Q: The target is an aminoglycoside phosphotransferase domain-containing protein from Actinomycetes, possibly a single domain of it: MMNPNWRLETDRGGFALKQIVDVTLPKARRSLSVLGILSAEGLPVCAPRLVGTDPVAEIDGRGYCVLEWAEGAHRSGTSLDQGEAHGLGVLVGRIHMALASPRAGLDRPEEASRAKVTTPEAALEEADRFLDVITALDEDAPFDVDARRRLRRRKVLIDAHAGRRPADEVPVGPAGWTHGDLQPLNLLWRAGEVTAVLDWDRLAVRPYAEEVVRTAQVQFTTDGGRLDLHNVSAFVAGYRTIIAISDEALGDAVQRLWWKRMTDFWQLQWHYDKADHGPDALWVSGERLLEWWSERLDEVQDAFQAS

The starting design is a 70-residue minibinder: MVKSVDEVISEEEKKHIEKVMVFLYNGFVGSPEVMHIEDYVITAREKDGELVIEFMTYADYLKEKARREQ

Computed backbone of the complex, before any changes:
């Protein structure tokens, strides 16, 4: 169930009233308190109004929060020019810096970050499992025909590129608190600048390079299934004006994201295992990107590191 | 289509929302308004020293807002 939201118009301005139904109140208090701190640092977030020191009001057993109203509109990341991509990079750097400050009140990150590296054998087995599922259905649906063809191609890619997979499960570079979901629908824009970063439910400790690389991938993948490498480089250059992040950390994160994409079949798991066709369009676009990326591994690495 | 507010919100829910509006009024000083996304609007105004809370359809809210801005 989605959180109900209301727009408040008051003699003190606009706000959002939100009923908290999808998370526990202690979890909501933590993320809302962080938003207040980020707002005080001048970051574009929707700060909560407080009852005393508490960002949550409980009324008849229901939890509510009141957030500042942000003006702006969503934009496709592919519509950004290089200046806007650079500015987004600066913003992500500022977010990481602010979350790392003792003022944020967040626990110090644990040292041993891990990132699963799926073996080529396990990935090939999962591809074969879906091929078997499709054969057993024996329906010749257009999605099934396309998925079979793409699965066979994916197996070839896994075999060809297994030597480029990450060597271990220990990401390179510093970890810290991250937003976790900086996709286009979580950003509001006005006049070429971000006016709000939304949806902090994924706040967690991750390698910083992971958020940089994943953000670039979700923002700058074109409709044709390619990365806009000029915007990638501009974005990373912006980030580096705030956070010194090594070429080695970025290269590692690029390699890990690519291999994760190579060995993940989540769209087919939704379609065939959960009977949920909502992600179907993401299967085709993801396969196109993976094929394009696999043909250009060094070029993509260079774009993230050349900044 | 115009609907009565009573078709979209129960009396129990109205009583609950009135408590929320009283809370917001005490927290913001003045006359807050609440716009529901789909079905109804709640307004709160101080009139003659009393807080007046009204539930109306979005269509009726727009008519009242237009009159007030004349």
């Amino acid at each position: 169930m989605m959180n109900p939201n209301w727009r408040l118009e008051t003699d003190r301005g606009g706000f959002a009233l939100k009923q908290i139904v999808d998370v526990t109140l202690p979890k909501a208090r933590r993320s809302l308190s962080v938003l207040g701190i980020l707002s005080a640092e001048g970051l574009p977030v929707c700060a909560p109004r407080l009852v005393g020191t508490d960002p949550v009001a409980e009324i008849d057993g229901r939890g509510y929060c009141v957030l500042e109203w942000a003006e702006g509109a969503h934009r496709s990341g592919t519509s950004l020019d290089q200046g806007e991509a650079h500015g987004l990079g600066v913003l992500v750097g500022r977010i990481h810096m602010a979350l790392a400050s003792p003022r944020a009140g967040l626990d110090r990150p644990e040292e041993a970050s891990r990132a699963k590296v799926t073996t080529p054998e396990a990935a090939l087995e999962e591809a074969d499992r879906f091929l078997d599922v499709i054969t057993a259905l024996d329906e010749d649906a257009p999605f099934d025909v396309d998925a079979r063809r793409r699965l066979r191609r994916r197996k070839v890619l896994i075999d060809a590129h297994a030597g480029r997979r990450p060597a271990d499960e220990v990401p390179v570079g510093p970890a810290g608190w991250t937003h976790g979901d900086l996709q286009p629908l979580n950003l509001l824009w006005r006049a070429g600048e971000v006016t709000a970063v939304l949806d902090w439910d994924r706040l967690a400790v991750r390698p910083y390079a992971e958020e940089v690389v994943r953000t670039a991938q979700v923002q700058f993948t074109t409709d044709g299934g390619r990365l806009d490498l000029h915007n990638v480089s501009a974005f990373v250059a912006g980030y580096r004006t705030i956070i010194a992040i090594s070429d080695e950390a970025l290269g590692d994160a690029v390699q890990r994201l690519w291999w994760k994409r190579m060995t993940d079949f989540w769209q087919l798991q939704w379609h065939y295992d959960k009977a949920d066709h909502g992600p179907d369009a993401l299967w085709v676009s993801g396969e196109r990107l993976l094929e394009w990326w696999s043909e250009r591994l060094d070029e993509v690495q260079d774009a993230f590191q050349a900044s | 289509m115009v609907k009565s507010v009573d078709e979209v919100i129960s009396e129990e829910e109205k009583k609950h929302i009135e408590k929320v509006m009283v809370f917001l009024y005490n927290g913001f000083v003045g006359s807050p308004e609440v716009m529901h996304i789909e079905d109804y609007v709640i307004t709160a105004r101080e009139k003659d020293g009393e807080l007046v809370i009204e539930f109306m359809t979005y269509a009726d809210y727009l008519k009242e807002k237009a009159r007030r801005e004349q």

Where do they meet?

A: All structures and binding effects here are inferred by computation, not observed. The binder's first helix lies across target strands bearing Leu8, Leu17, Ile59, Tyr64 and Val66, while a binder strand pairs with the target's backbone at Arg7 and Glu9. Each round makes swaps in the best binder so far, the template, and is compared with it.

Q: What does Val29Met do?

A: Predicted binding is about the same, so the template stays. In this binder loop, valine only grazes target Arg12, whereas methionine reaches target Leu8, Thr10 and Phe15. The extra contact brings no evident benefit.

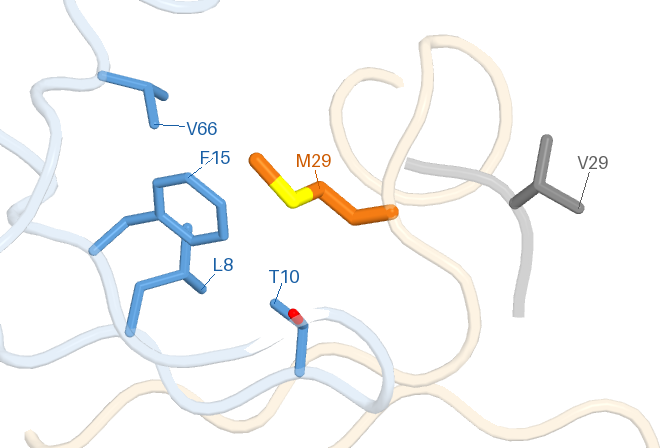
Val29Met near target Leu8, Thr10, Phe15 and Val66, with the old side chain gray, the new one orange and target residues blue. Each close-up shows one of several predicted models, with close polar atoms joined by dashes; the description keeps to bonds found in a majority of the models.

Q: And Leu24Phe/Val29Ile?

A: The pair is computed to be neutral and is not kept. Helix residue Leu24 rests against target Leu8 and Leu17; phenylalanine keeps Leu17 and trades Leu8 for Ala57, Tyr64, Cys65 and Val66. Binder Ile29 meets target Asp11.

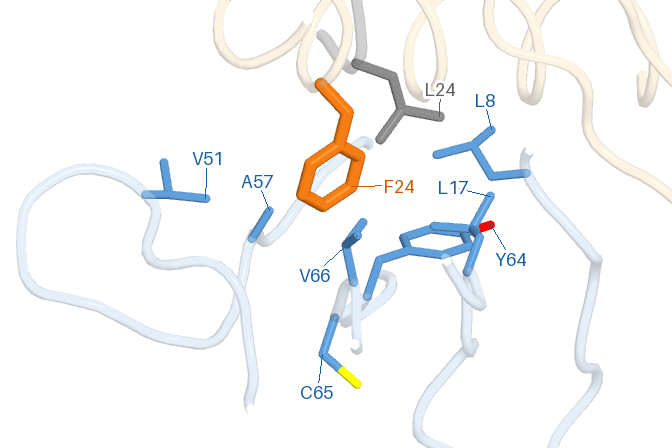
Leu24Phe among target Leu8, Leu17, Ala57, Tyr64 and Val66.

Q: How about Leu24Asp/Met35Tyr?

A: It is predicted to bind far worse, with no reliable placement on the target, and is dropped. Aspartate would put a charge against target Leu8 and Leu17, a plausible cost, but the strand swap at binder position 35 may contribute too.

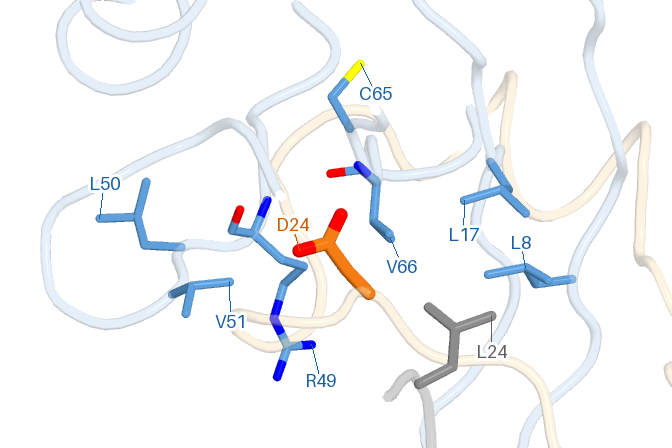
Leu24Asp overlaid on the template's pose, near target Leu8, Leu17 and Val66.

Q: What happens with Met35Gln?

A: This swap is expected to reduce affinity, so methionine stays. Binder Met35 forms a backbone hydrogen bond with target Arg7, and the variant has no convincing bound arrangement. Glutamine could make the same backbone bond, so that contact doesn't explain the loss.

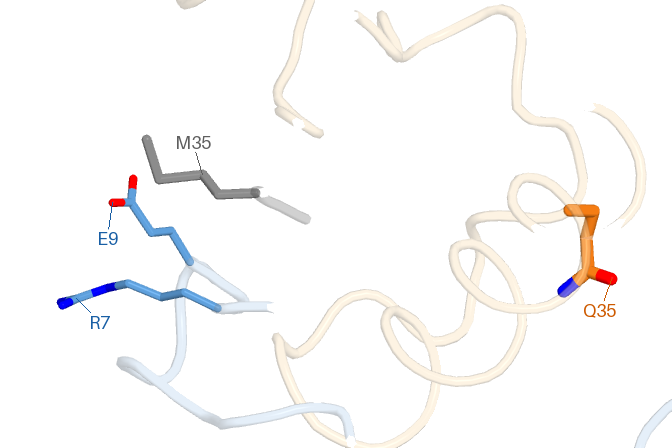
Met35Gln overlaid on the template's pose, beside target Arg7 and Glu9.

Q: What about Val20Ile/Val29Asn?

A: Expected affinity hardly moves, and neither is kept. At helix position 20, either branched hydrophobic side chain covers target Ile59 and Tyr64. Binder Asn29, like valine, only skims the target. New contacts from binder His36 to target Arg7 and Glu9 yield no net gain.

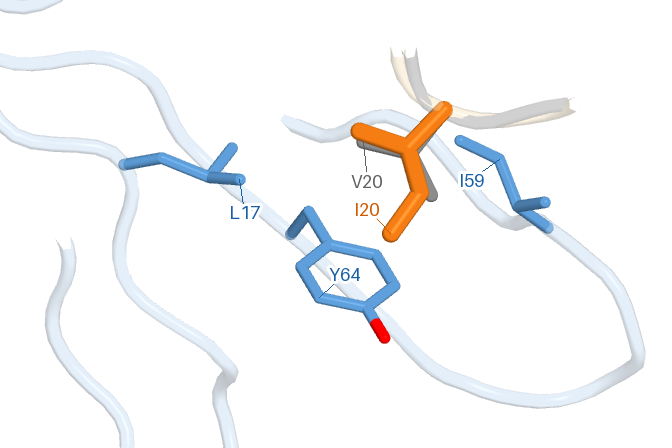
Val20Ile beside target Leu17, Ile59 and Tyr64.

Q: And Ile17Phe/Gly27Leu?

A: This variant is predicted to bind better and becomes the template. Neither helix position previously held a lasting target contact. Now Phe17 leans on target Trp6, and Leu27 on target Arg49 and Val66, while binder Phe28 adds target Thr10. Broader nonpolar coverage probably helps, though neither swap can be credited separately.

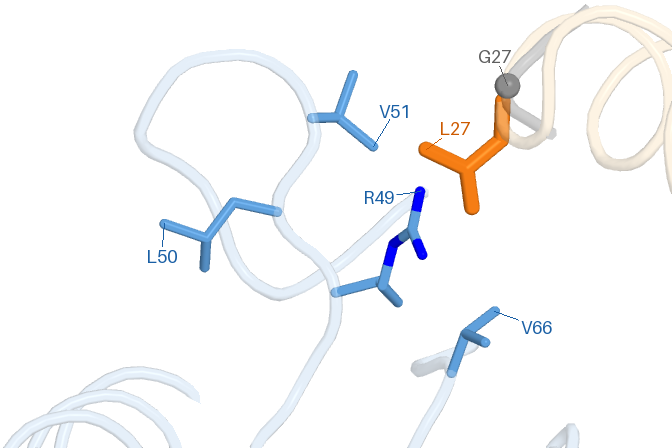
Gly27Leu near target Arg49, Leu50, Val51 and Val66.

Q: What does Phe28Asn do?

A: It is computed to make little difference, so Phe28 remains. The ring, at the helix's end, touches target Thr10, Phe15, Arg49 and Val66; asparagine instead hydrogen-bonds to target Arg12. Neighboring binder Val29 takes up target Thr10, Phe15 and Arg49, which may compensate.

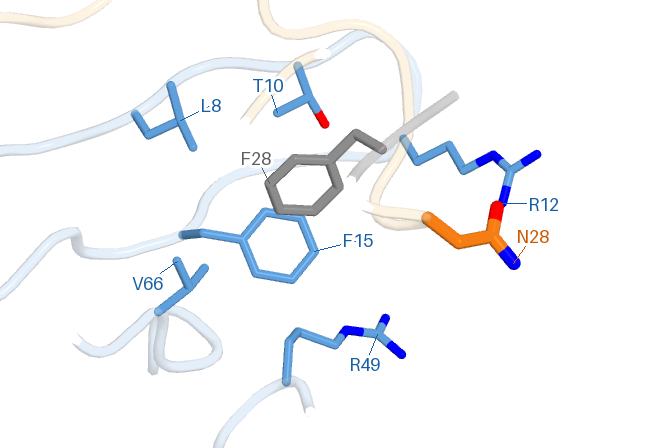
Phe28Asn among target Thr10, Arg12, Phe15, Arg49 and Val66.

Q: How does Leu24Lys fare?

A: It is computed to be strongly unfavorable and is discarded. Leucine sits against target Leu8 and Leu17, whereas the lysine variant finds no dependable pose. Together with the aspartate variant, this single swap suggests that the greasy patch tolerates neither charge.

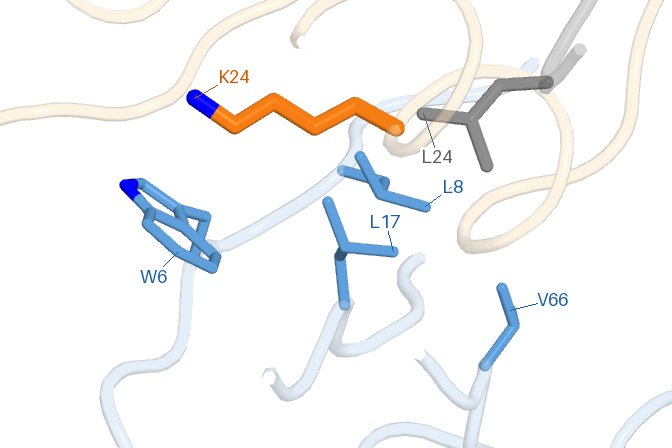
Leu24Lys overlaid on the template's pose, near target Trp6, Leu8, Leu17 and Val66.

Q: And Ile9Phe?

A: The swap is expected to enhance affinity and joins the template. Neither residue at this loop position steadily touches the target. Elsewhere, binder Phe28 gains a backbone hydrogen bond to target Arg12, and binder Glu33 meets target Thr10 but loses its backbone bond to Glu9. Binder Glu13 loses its salt bridge to target Arg62, and binder Leu24 its contact with target Leu17. These shifts don't readily explain the gain; an effect on the binder's own fold is possible.

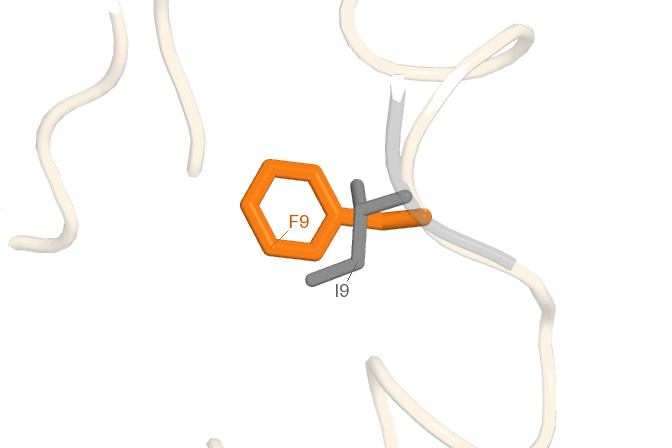
Ile9Phe, with no target residue close enough to be drawn.

Q: What comes of Val20Ile/Val34Arg?

A: The pair is predicted to bind worse and is left behind. Binder position 20 still covers target Ile59 and Tyr64, and strand position 34 keeps the backbone bond it now makes with target Glu9. Binder Glu33 regains its own backbone bond there, but binder His36 and Tyr61 lose their hydrogen bonds to that glutamate. Since Val20Ile appears in an earlier neutral pair, arginine is the likelier cause, though it is not isolated.

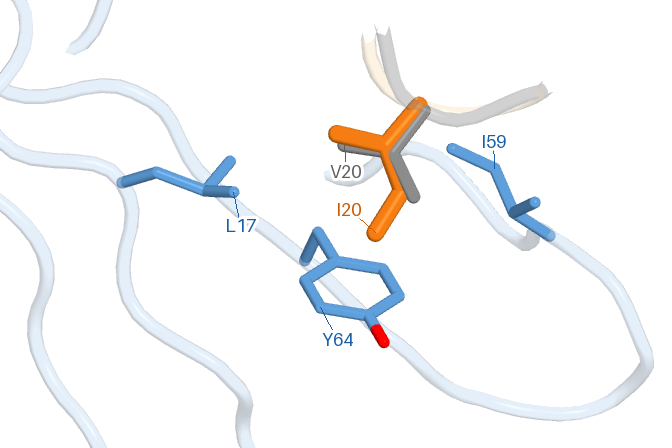
Val20Ile near target Leu17, Ile59 and Tyr64.

Q: What about Leu24Phe alone?

A: On this template it is computed to be unfavorable, so leucine stays. The ring leaves target Leu8 for Leu17, Tyr64 and Val66. Binder Leu27 shifts from target Val66 to Val51, and binder Tyr61 loses its bond to target Glu9. The earlier neutral pair containing Phe24 has glycine at position 27, so the ring may now be competing with Leu27 for room.

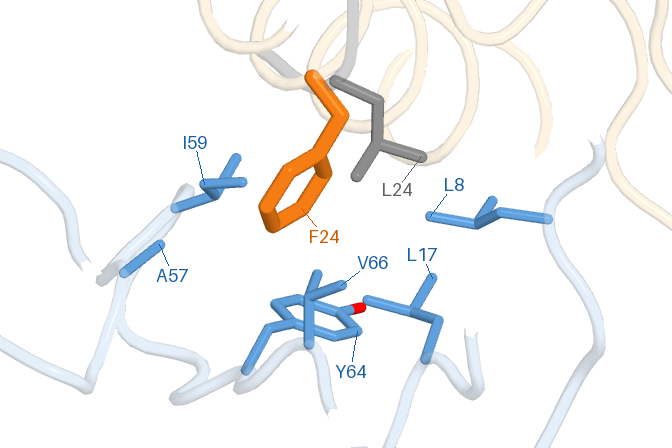
Leu24Phe among target Leu8, Leu17, Tyr64 and Val66.

Q: And His16Gln/Phe28Trp?

A: Together they are expected to reduce affinity, and the template stands. Helix residue His16 nestles among target Ile59, Asp60, Arg62 and Tyr64, hydrogen-bonding to Asp60 and Tyr64. Glutamine keeps Arg62 and the Tyr64 bond and bonds to the Ile59 backbone, but loses Asp60. Binder Trp28 gives up target Thr10 and Val66 while leaning onto Arg12, and binder Leu27 loses target Arg49. Either swap could be responsible.

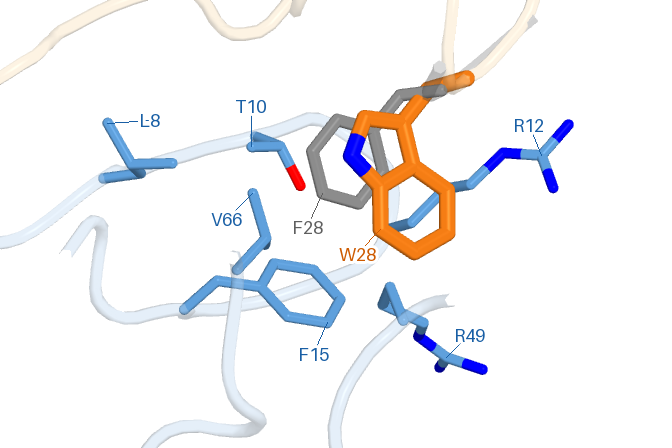
Phe28Trp among target Thr10, Arg12, Phe15, Arg49 and Val66.

Q: What does Phe23Leu do?

A: Predicted binding stays level, and the swap is not adopted. This helix phenylalanine spans target Val51, Ala57 and Ile59, while the smaller leucine reaches only Ile59. Binder Leu27 picks up target Val51, perhaps offsetting that, although binder Phe17 parts from target Trp6.

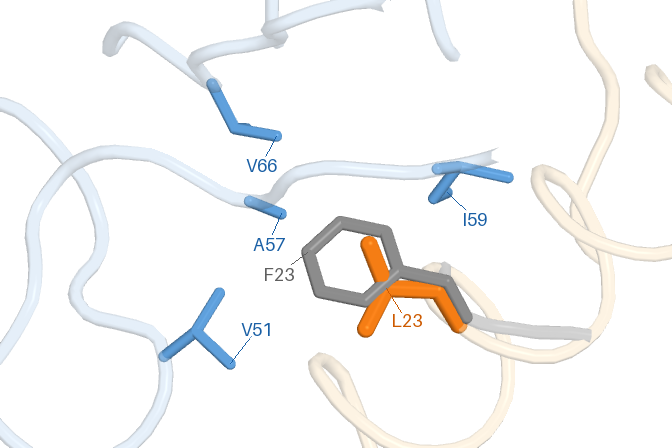
Phe23Leu beside target Val51, Ala57, Ile59 and Val66.

Q: How about Glu33Val?

A: It is computed to be favorable and enters the template. Both side chains touch target Thr10 from the binder strand, and binder Leu24 regains target Leu17 as binder Phe28 loses its bond to target Arg12. Valine suits strands and removes a negative charge that lies near target Glu9 in the starting design; either property might help.

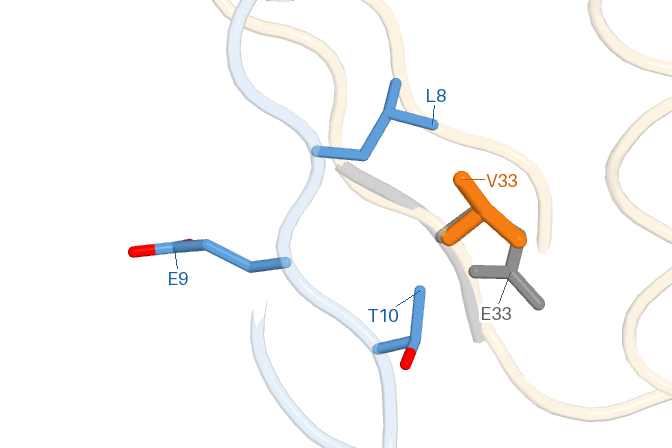
Glu33Val beside target Leu8, Glu9 and Thr10.

Q: And Val34Leu?

A: No real change in affinity is expected, so valine is retained. Leucine preserves the backbone bond to target Glu9 and also rests against that residue. Binder Ser31 gains a hydrogen bond to the backbone of target Asp11, while binder Tyr61 loses its bond to target Glu9.

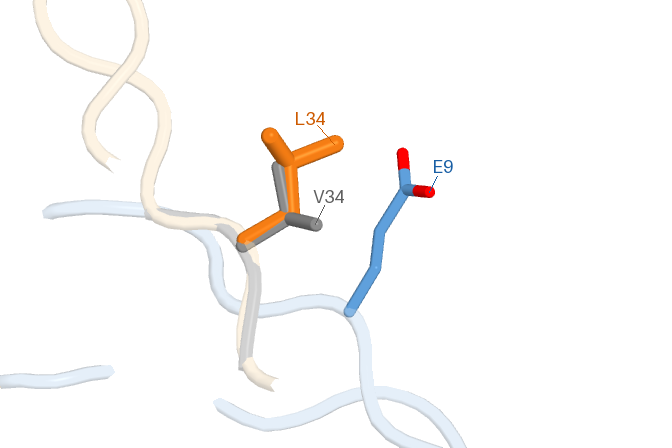
Val34Leu next to target Glu9.

Q: What happens with Pro32Val/Val34Pro?

A: This variant is predicted to bind far worse and is rejected. Binder loop position 32 only brushes the target either way. At position 34, proline lacks the amide hydrogen used in strand pairing, and the backbone bond to target Glu9 disappears, as does binder His36's side-by-side contact with target Arg7. Disrupted pairing is a likely cause, though removing Pro32 may also matter.

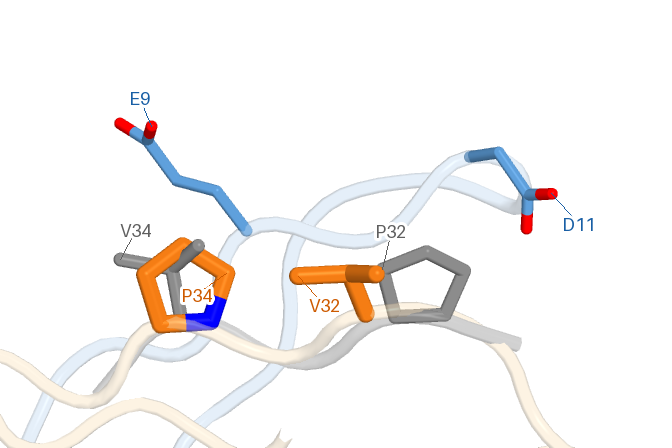
Pro32Val/Val34Pro near target Glu9 and Asp11.

Q: Which design is best overall?

A: The one carrying Ile9Phe/Ile17Phe/Gly27Leu/Glu33Val, which has a confidently modelled interface and is predicted to bind far better than the start: MVKSVDEVFSEEEKKHFEKVMVFLYNLFVGSPVVMHIEDYVITAREKDGELVIEFMTYADYLKEKARREQ

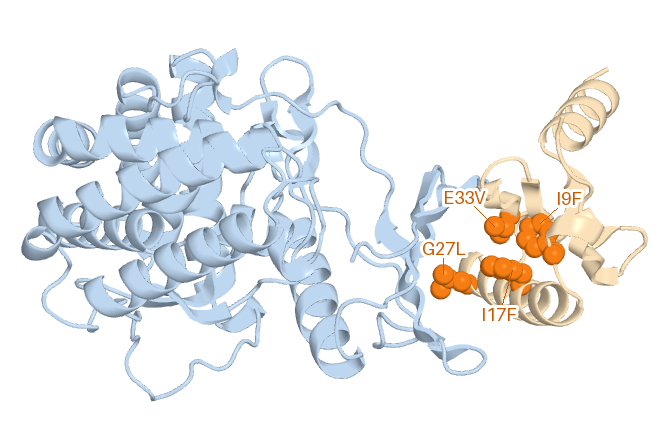
The final complex, with the target pale blue, the binder pale orange and side chains that differ from the start as orange spheres.

Q: What does this target want from a binder?

A: The predictions favor a hydrophobic helix face. Binder Phe17 meets target Trp6, Val20 and Phe23 gather around target Ile59, Leu24 sits on target Leu8 and Leu17, and Leu27 and Phe28 cover target Arg49 and Val66. At the polar edge, binder His16 hydrogen-bonds to target Asp60 and Tyr64, and binder Lys19 forms a salt bridge with that aspartate.

They also favor an intact strand pairing, with binder Val34 and His36 bonded to the backbone of target Glu9 and Arg7, one residue along from the starting register. Valine is preferred over glutamate at binder position 33, and phenylalanine over isoleucine at position 9, away from the interface. Binder positions 23, 28 and 29 allow some variety.

The predictions argue against charge at binder position 24, a ring there alongside Leu27, and glutamine at 35. Less certainly, since the evidence comes from paired swaps, they also disfavor proline or arginine at 34.